# Single substitutions in a nanobody against an ACB domain-containing protein

The target is an ACB domain-containing protein from Protostomia.

Target sequence: MNTNEGMQKDIILGVNAIRTNRHEQFERAAEAVKALTKRPTDDELLELYALFKQATLGDNNTSKPGMLDLKGKVKWEAWNKKKGTSQEVAKQAYIDYVNQLIEKYK

Starting nanobody sequence: QLQLVESGGGLVQAGGSMRLSCAASGSDIGYYVGWHRQAPGKQRELVAAIEGGEMGVDDSVKGRFTISRDNTKNTVYLQMNSLKVEDTAVYYCARYDLSGNGKRYWGQGTQVTVSS

Structure prediction before any mutation:
């Protein structure tokens, strides 16, 4: 017999299982990108970086890099543009992007 | 298409002052603009930058160089005071599209030579 508490518990357990499976896929994607035999472009590497940071840390709440730190500013801005994307959505986006790059560079 | 033209370089005696200009045409000069320099045999180095209204200079030129902008003239300036022989370099203006993955738009450079 389903109770209101029992139904809520089943929904929570289902959501947790989906998140666990996605996290495993995310980790496999991160390993797979390391195995690419051709180096992605700087733009592709920057997008991978930004999605990875959003997926693992969430929104960028760090201070802007120093005025003359050009590379840091570019990376900071790329991550900052992902602000508002949930960690689960960012994980899925990272997985999808890695699969796209694997296909491009096979 | 954006074009950047540096001017104001030349020969100056050590201890002197010089003002460089970076004028943009074709589009707005941009939000993040910097001055780089390249001495003979050395790598190009960023010495000053302006981001919106915030300004910064490298420690090697702190207290001597000041960057500023005049949006009505679509121009960024580098004021160089108390010049030293080691400031001798080609000075390049660059605009950076931070949101465009750091794409850079360079001027052709202006020579600054500081004599002792």
């Amino acid at each position: 017999m389903n109770t209101n508490e029992g139904m809520q518990k089943d929904i929570i357990l289902g959501v947790n299982a989906i998140r666990t499976n996605r996290h495993e896929q995310f980790e496999r994607a991160a390993e797979a990108v390391k195995a690419l035999t051709k180096r992605p472009t700087d733009d592709e590497l920057l997008e991978l970086y930004a999605l990875f940071k959003q997926a693992t840390l969430g929104d960028n709440n760090t201070s802007k890099p120093g005025m003359l730190d050009l590379k840091g500013k570019v990376k900071w801005e790329a991550w900052n543009k992902k602000k508002g994307t949930s960690q689960e959505v960012a994980k899925q986006a990272y997985i999808d992007y890695v699969n796209q790059l694997i296909e491009k560079y096979k | 298409q954006l074009q950047l033209v540096e001017s104001g370089g030349g020969l100056v005696q050590a201890g002197g002052s010089m003002r460089l200009s970076c004028a943009a045409s074709g589009s707005d000069i941009g939000y993040y603009v910097g001055w780089h320099r390249q001495a003979p045999g050395k790598q190009r180095e960023l010495v000053a930058a302006i981001e919106g209204g915030e300004m910064g200079v490298d420690d090697s030129v702190k207290g001597r160089f000041t960057i500023s902008r005049d949006n009505t003239k679509n121009t960024v300036y580098l004021q160089m005071n108390s010049l030293k022989v080691e400031d001798t370099a080609v000075y390049y203006c660059a605009r950076y599209d931070l949101s465009g993955n750091g794409k850079r738009y360079w001027g052709q450079g202006t020579q600054v030579t500081v004599s002792s």

All structures and outcomes described here are computed predictions, and none has been checked by experiment.

1. With Y to L at position 32, in CDR1 (numbering runs sequentially along each chain), the binder's predicted hold on the target is far weaker than in the starting design. Binder Y32 lies against target L70 and K73 and hydrogen-bonds to the backbone of target M67. Leucine has neither the flat ring nor the hydroxyl, which may explain the loss, although the variant cannot be placed reliably on the target.

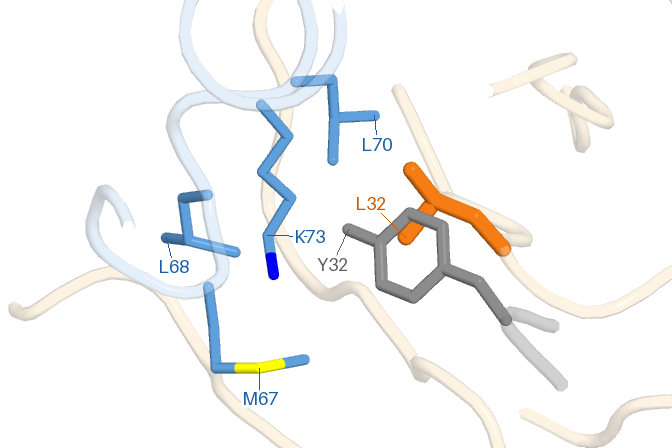
Y to L at position 32, with the old side chain in gray, the new one in orange and target M67, L68, L70 and K73 in blue. Throughout, dashed lines are the polar contacts of just the one model drawn; only those that persist from model to model count as bonds in the text.

2. The S to Y change at position 99, in CDR3, seems to do little to predicted binding. Serine hydrogen-bonds to target E77, whereas tyrosine rests against target E77 and K81; both bond to K81 through their backbone. Binder framework residue L46 also loses touch with target L70. The gains and losses may roughly cancel, and the starting design stays.

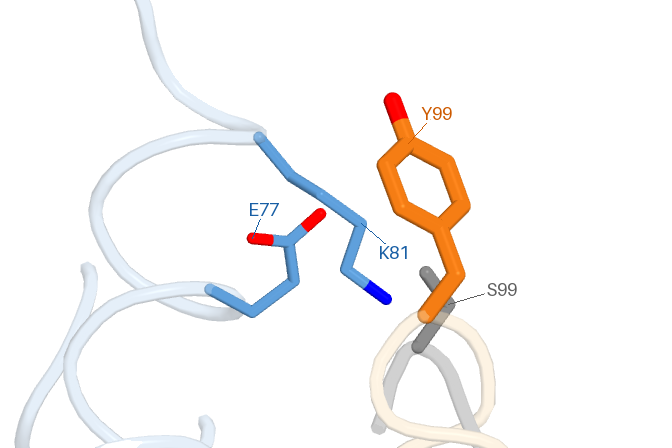
S to Y at position 99, beside target E77 and K81.

3. Predicted affinity following G to K at position 100, in CDR3, turns out higher. The contacts do not explain this, since neither residue steadily touches the target. Binder S99 even loses its hydrogen bond to target E77, while binder L46 and N101 stop packing against target L70 and D43, respectively. Longer-range attraction between lysine and the target's acidic residues is one possibility. K100 is carried forward.

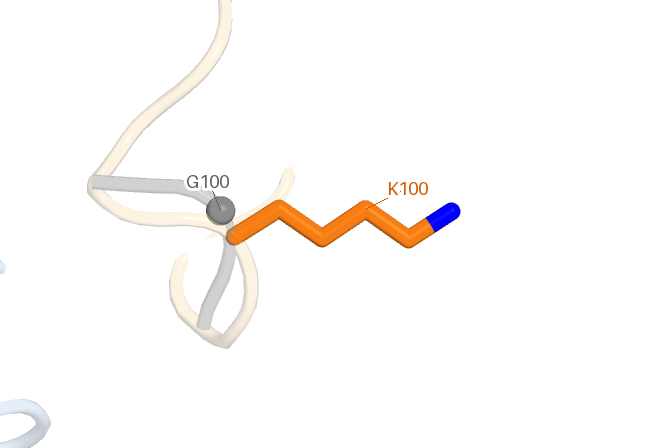
G to K at position 100, with no target residue near enough to be drawn.

4. With L to A at position 98, in CDR3, the modelled interaction is much weaker than in the best design so far. Leucine sits against target K73, whose long hydrocarbon stem offers a nonpolar surface despite its charged tip. Alanine's single methyl group is probably too short to fill that space, but the variant has no dependable bound structure in which to check this.

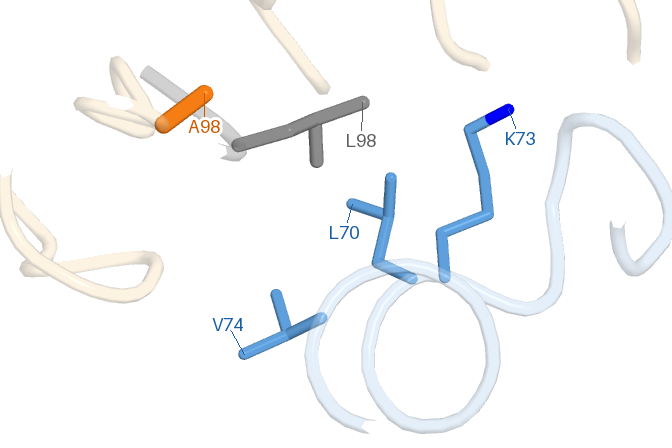
L to A at position 98, with target L70, K73 and V74.

5. When you substitute Y to W at position 96, in CDR3, predicted affinity falls sharply. Both rings lie against target L70, and binder L98 gains a contact with target V74, so the contacts alone do not account for the fall. Tryptophan's larger double ring may be hard to accommodate here.

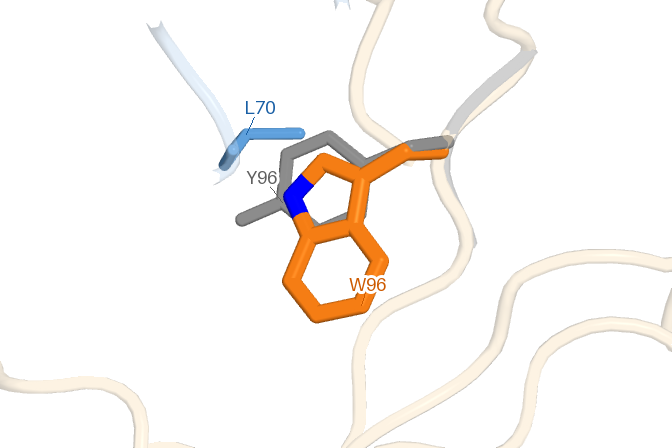
Y to W at position 96, next to target L70.

6. In the variant with G to M at position 102, in CDR3, the binder's computed hold on the target is far weaker. Glycine only grazes target V74. Methionine reaches target L70 and V74, and binder L46 regains its contact with L70. However, binder L98 leaves target K73, and binder S99 loses its backbone hydrogen bond to target K81. The added side chain appears to make its contacts at the expense of the rest of the loop.

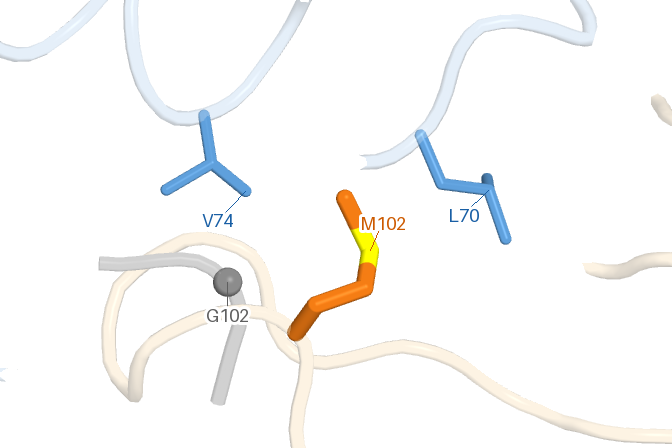
G to M at position 102, with target L70 and V74.

7. The N to D change at position 101, in CDR3, seems to hurt predicted binding badly. Asparagine hydrogen-bonds to target D43 and rests against target L46, a different residue from the binder's own L46. Aspartate has nearly the same shape and keeps the leucine contact, but it replaces a hydrogen-bond donor with a negative charge close to the negative D43. The lost bond and the repulsion are the likely causes.

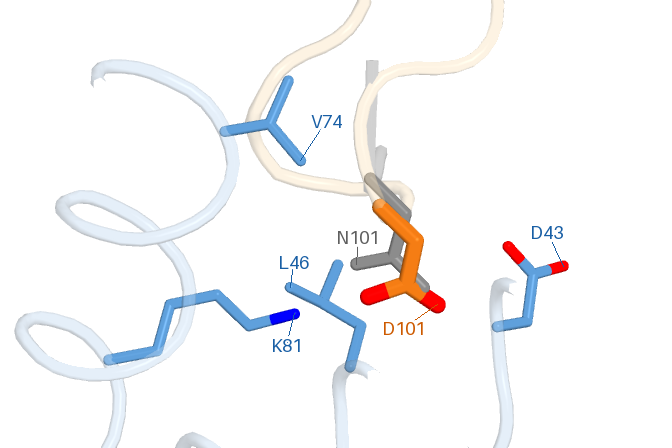
N to D at position 101, among target D43, L46, V74 and K81.

8. Computed affinity following G in place of tyrosine in CDR1, Y to G at position 32, turns out far lower. The hydrogen bond to the target M67 backbone and the packing against target L70 and K73 disappear, and the binder shifts on the target. Since leucine also fares badly here, tyrosine probably supplies more than nonpolar bulk, though these variants do not separate the roles of its ring and hydroxyl.

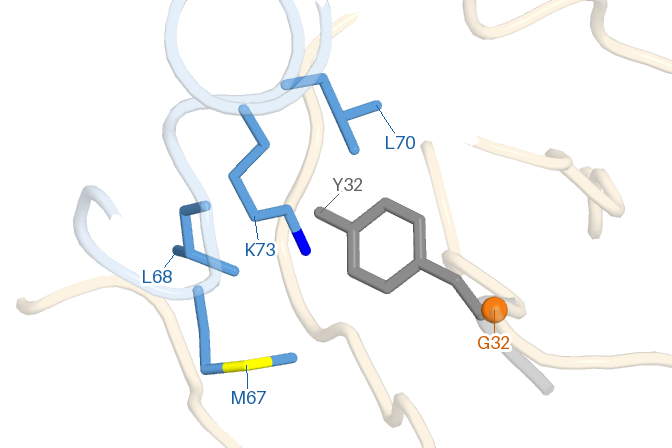
Y to G at position 32, with target M67, L68, L70 and K73.

9. The modelled interaction with N to I at position 101 loses a great deal of strength against the best design so far. Isoleucine touches target D42, L46 and V74, but its side chain cannot replace asparagine's hydrogen bond to target D43. The backbone bond from binder S99 to target K81 goes too. Broader packing seems a poor exchange for polar bonds at this partly acidic patch.

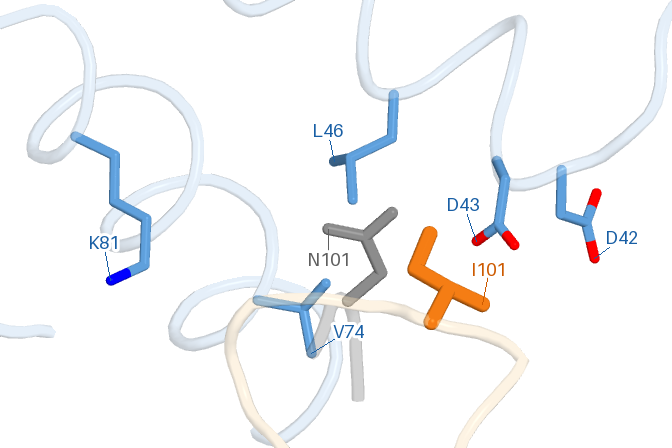
N to I at position 101, among target D42, D43, L46, V74 and K81.

10. When you put Y to H at position 96 into the binder, predicted affinity rises. Histidine lies against target L70 as tyrosine does, so no new contact explains the gain. Taken with the tryptophan result, it suggests that a smaller ring fits better here, although histidine also differs in polarity. H96 joins K100 in the best design so far.

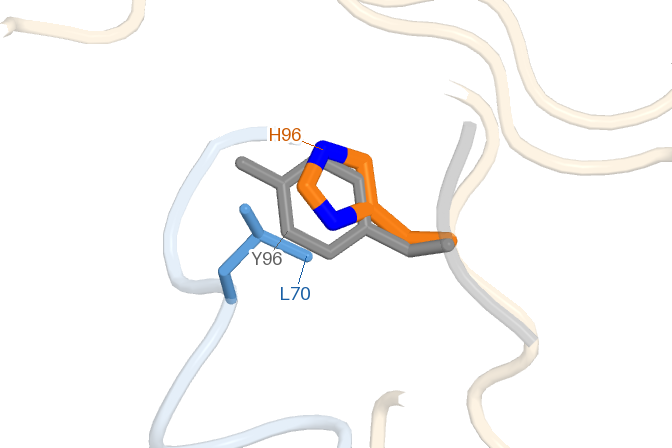
Y to H at position 96, next to target L70.

11. In the variant with L to W at position 98, the binder's predicted hold is about unchanged. Where leucine meets only target K73, tryptophan spreads across target L70, K73, V74 and E77, and binder Y32 adds packing against target M67. There appears to be room for a large side chain, but touching more of the target brings no clear benefit. The substitution is not kept.

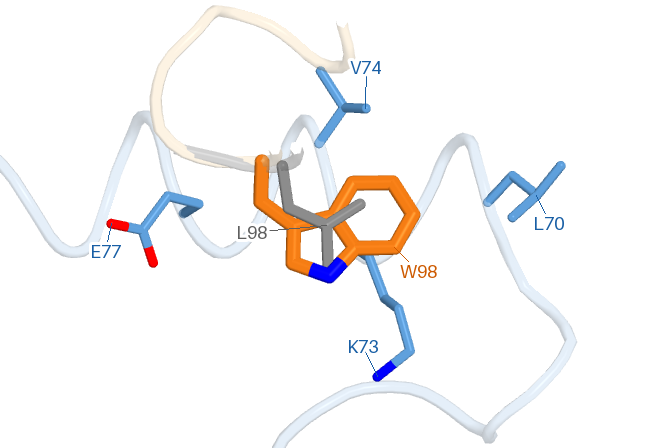
L to W at position 98, with target L70, K73, V74 and E77.

12. The G to L change at position 102 seems to hurt modelled binding severely. Leucine presses against target L70, K71 and V74, where glycine only brushes V74. As with methionine, new contacts accompany a worse result. The loop may need the space that glycine leaves, or a backbone shape that residues with side chains adopt less easily.

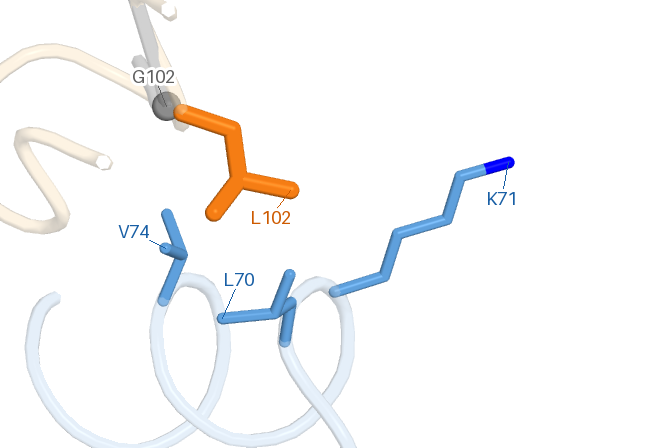
G to L at position 102, with the old binder laid onto the new pose beside target L70, K71 and V74.

13. Expected affinity following L to I at position 98 turns out higher. Isoleucine keeps the contact with target K73 and adds one with the nonpolar target V74. It is the same size as leucine but branches closer to the backbone, which may suit this stretch of helix. Fit probably matters more than simply reaching V74, since tryptophan reaches it without a gain. I98 is carried forward with H96 and K100.

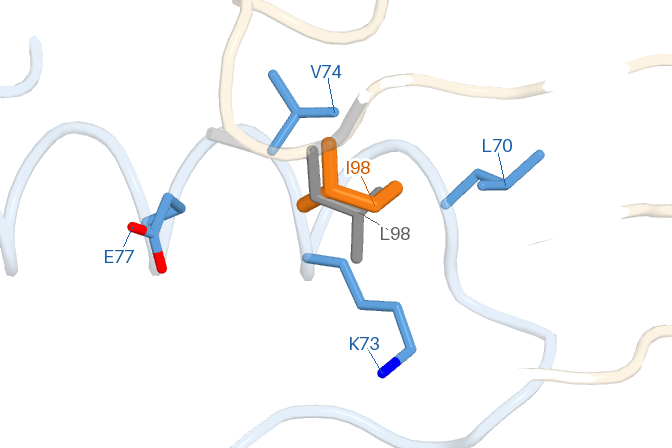
L to I at position 98, with target L70, K73, V74 and E77.

14. With N to S at position 101, the predicted interaction loses strength against the best design so far. Serine still hydrogen-bonds to target D43, but the shorter side chain no longer rests against target L46. The loss is milder than with aspartate or isoleucine, which suggests that the hydrogen bond matters most and that the packing adds to it.

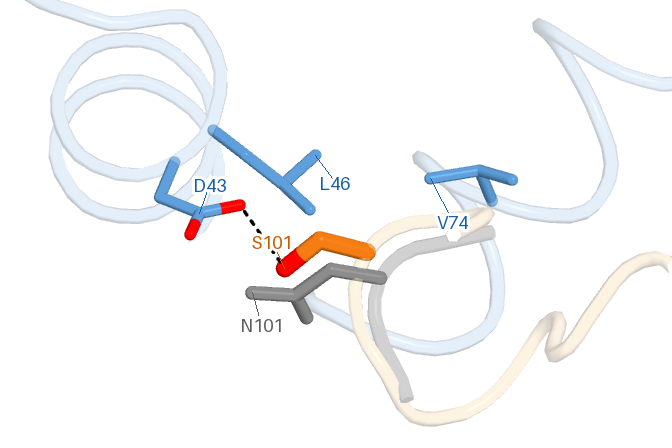
N to S at position 101, near target D43, L46 and V74.

15. When you introduce N to P at position 101, computed affinity falls steeply. Proline touches target L46 and V74 but cannot donate a hydrogen bond to target D43, which bonds to the backbone of binder G102 instead. Binder I98 gains a contact with target E77, while binder L46, back against target L70 in the best design so far, loses that contact. The new bond apparently cannot stand in for asparagine's, and proline's rigid ring may also strain the loop.

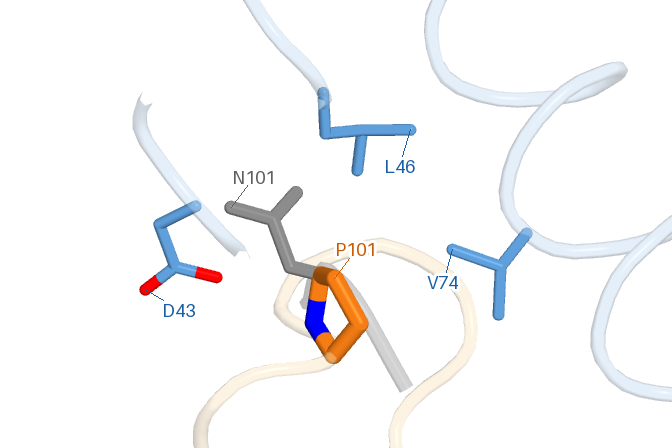
N to P at position 101, near target D43, L46 and V74.

16. In the variant with N to L at position 101, the binder's modelled hold is far weaker. Leucine is close to asparagine in shape and touches the same target residues, D43 and L46, but offers the D43 carboxylate only hydrocarbon. This again points to the side-chain hydrogen bond as the important feature.

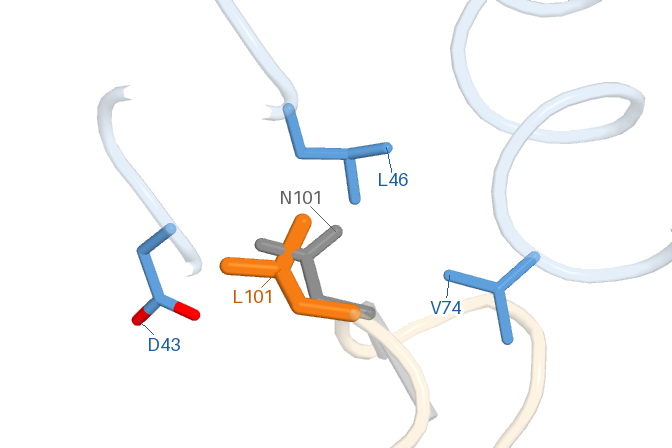
N to L at position 101, near target D43, L46 and V74.

17. The S to F change at position 99 seems to hurt predicted binding greatly. In the best design so far, serine's contact is a backbone hydrogen bond to target K81; with phenylalanine, no trustworthy bound arrangement emerges. Bulk alone is a doubtful explanation, because tyrosine is tolerated in variant 2. The hydroxyl shared by serine and tyrosine may matter, or the substitutions since adopted at positions 96, 98 and 100 may have changed what the loop accepts.

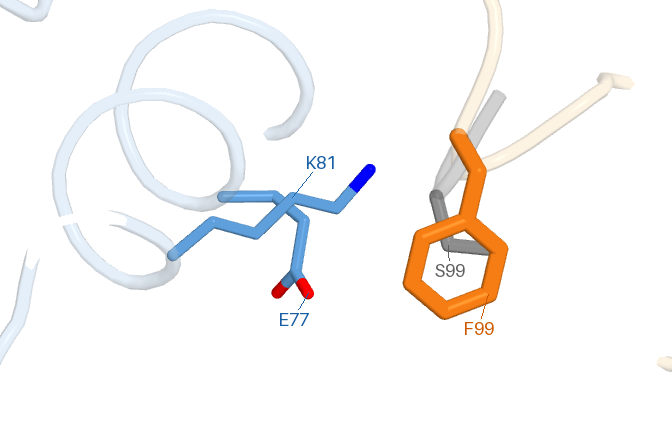
S to F at position 99, with the variant laid onto the earlier design's pose beside target E77 and K81.

18. Predicted affinity following H to Y at position 96, a return to the starting residue, turns out lower. Either ring contacts target L70, and binder I98 gains a contact with target E77, so the contacts leave the loss unexplained. The result agrees with variant 10: histidine is preferred whether position 98 holds leucine or isoleucine. H96 stays.

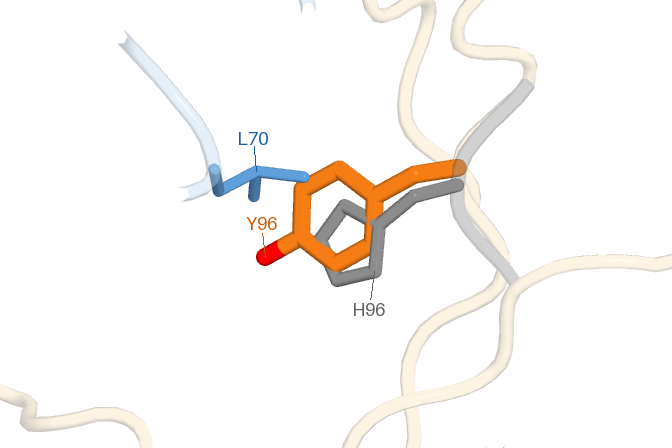
H to Y at position 96, next to target L70.

The best design overall is variant 13, which combines Y to H at position 96, L to I at position 98 and G to K at position 100. It is predicted to bind far better than the starting design, and its interface is modelled with confidence.

Final sequence: QLQLVESGGGLVQAGGSMRLSCAASGSDIGYYVGWHRQAPGKQRELVAAIEGGEMGVDDSVKGRFTISRDNTKNTVYLQMNSLKVEDTAVYYCARHDISKNGKRYWGQGTQVTVSS

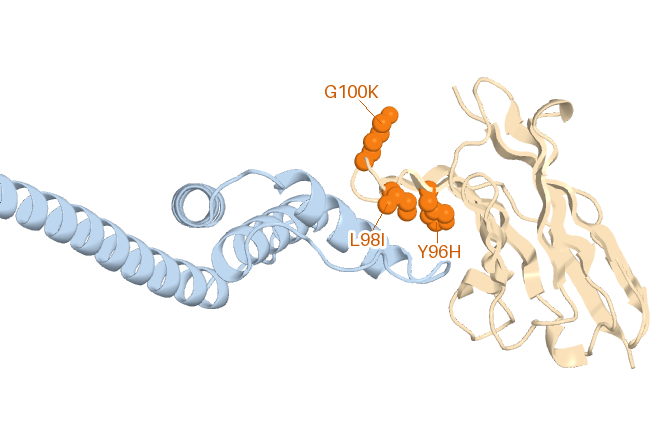
The whole final complex, with the target in pale blue, the binder in pale orange and the substituted H96, I98 and K100 side chains as orange spheres.

The predictions favor a binder that covers the target's nonpolar M67, L68, L70 and V74 while making a few well-placed polar bonds. In CDR1, they favor tyrosine at position 32, which bonds to the target M67 backbone and lies against target L70 and K73. Framework L46 meets target L68 and L70, CDR2 residues A49 and E51 meet target M67, and E51 forms a salt bridge with target K73. These framework and CDR2 positions are not varied, so their preferences remain unknown.

In CDR3, the predictions favor histidine's compact ring at 96 against target L70, and isoleucine's branched nonpolar chain at 98 against target K73 and V74. Serine at 99 bonds to target K81 through its backbone, and lysine is preferred to glycine at 100 despite making no steady contact. Position 101 does best with asparagine, which can both donate a hydrogen bond to target D43 and reach target L46. Position 102 does best as glycine.

The same predictions argue against leucine or glycine at 32, tryptophan at 96, alanine at 98, phenylalanine at 99, an acidic, nonpolar or shortened side chain at 101, and bulk at 102. Extra contacts are a poor guide on their own here, so judge each substitution also by the hydrogen bonds and packing it displaces.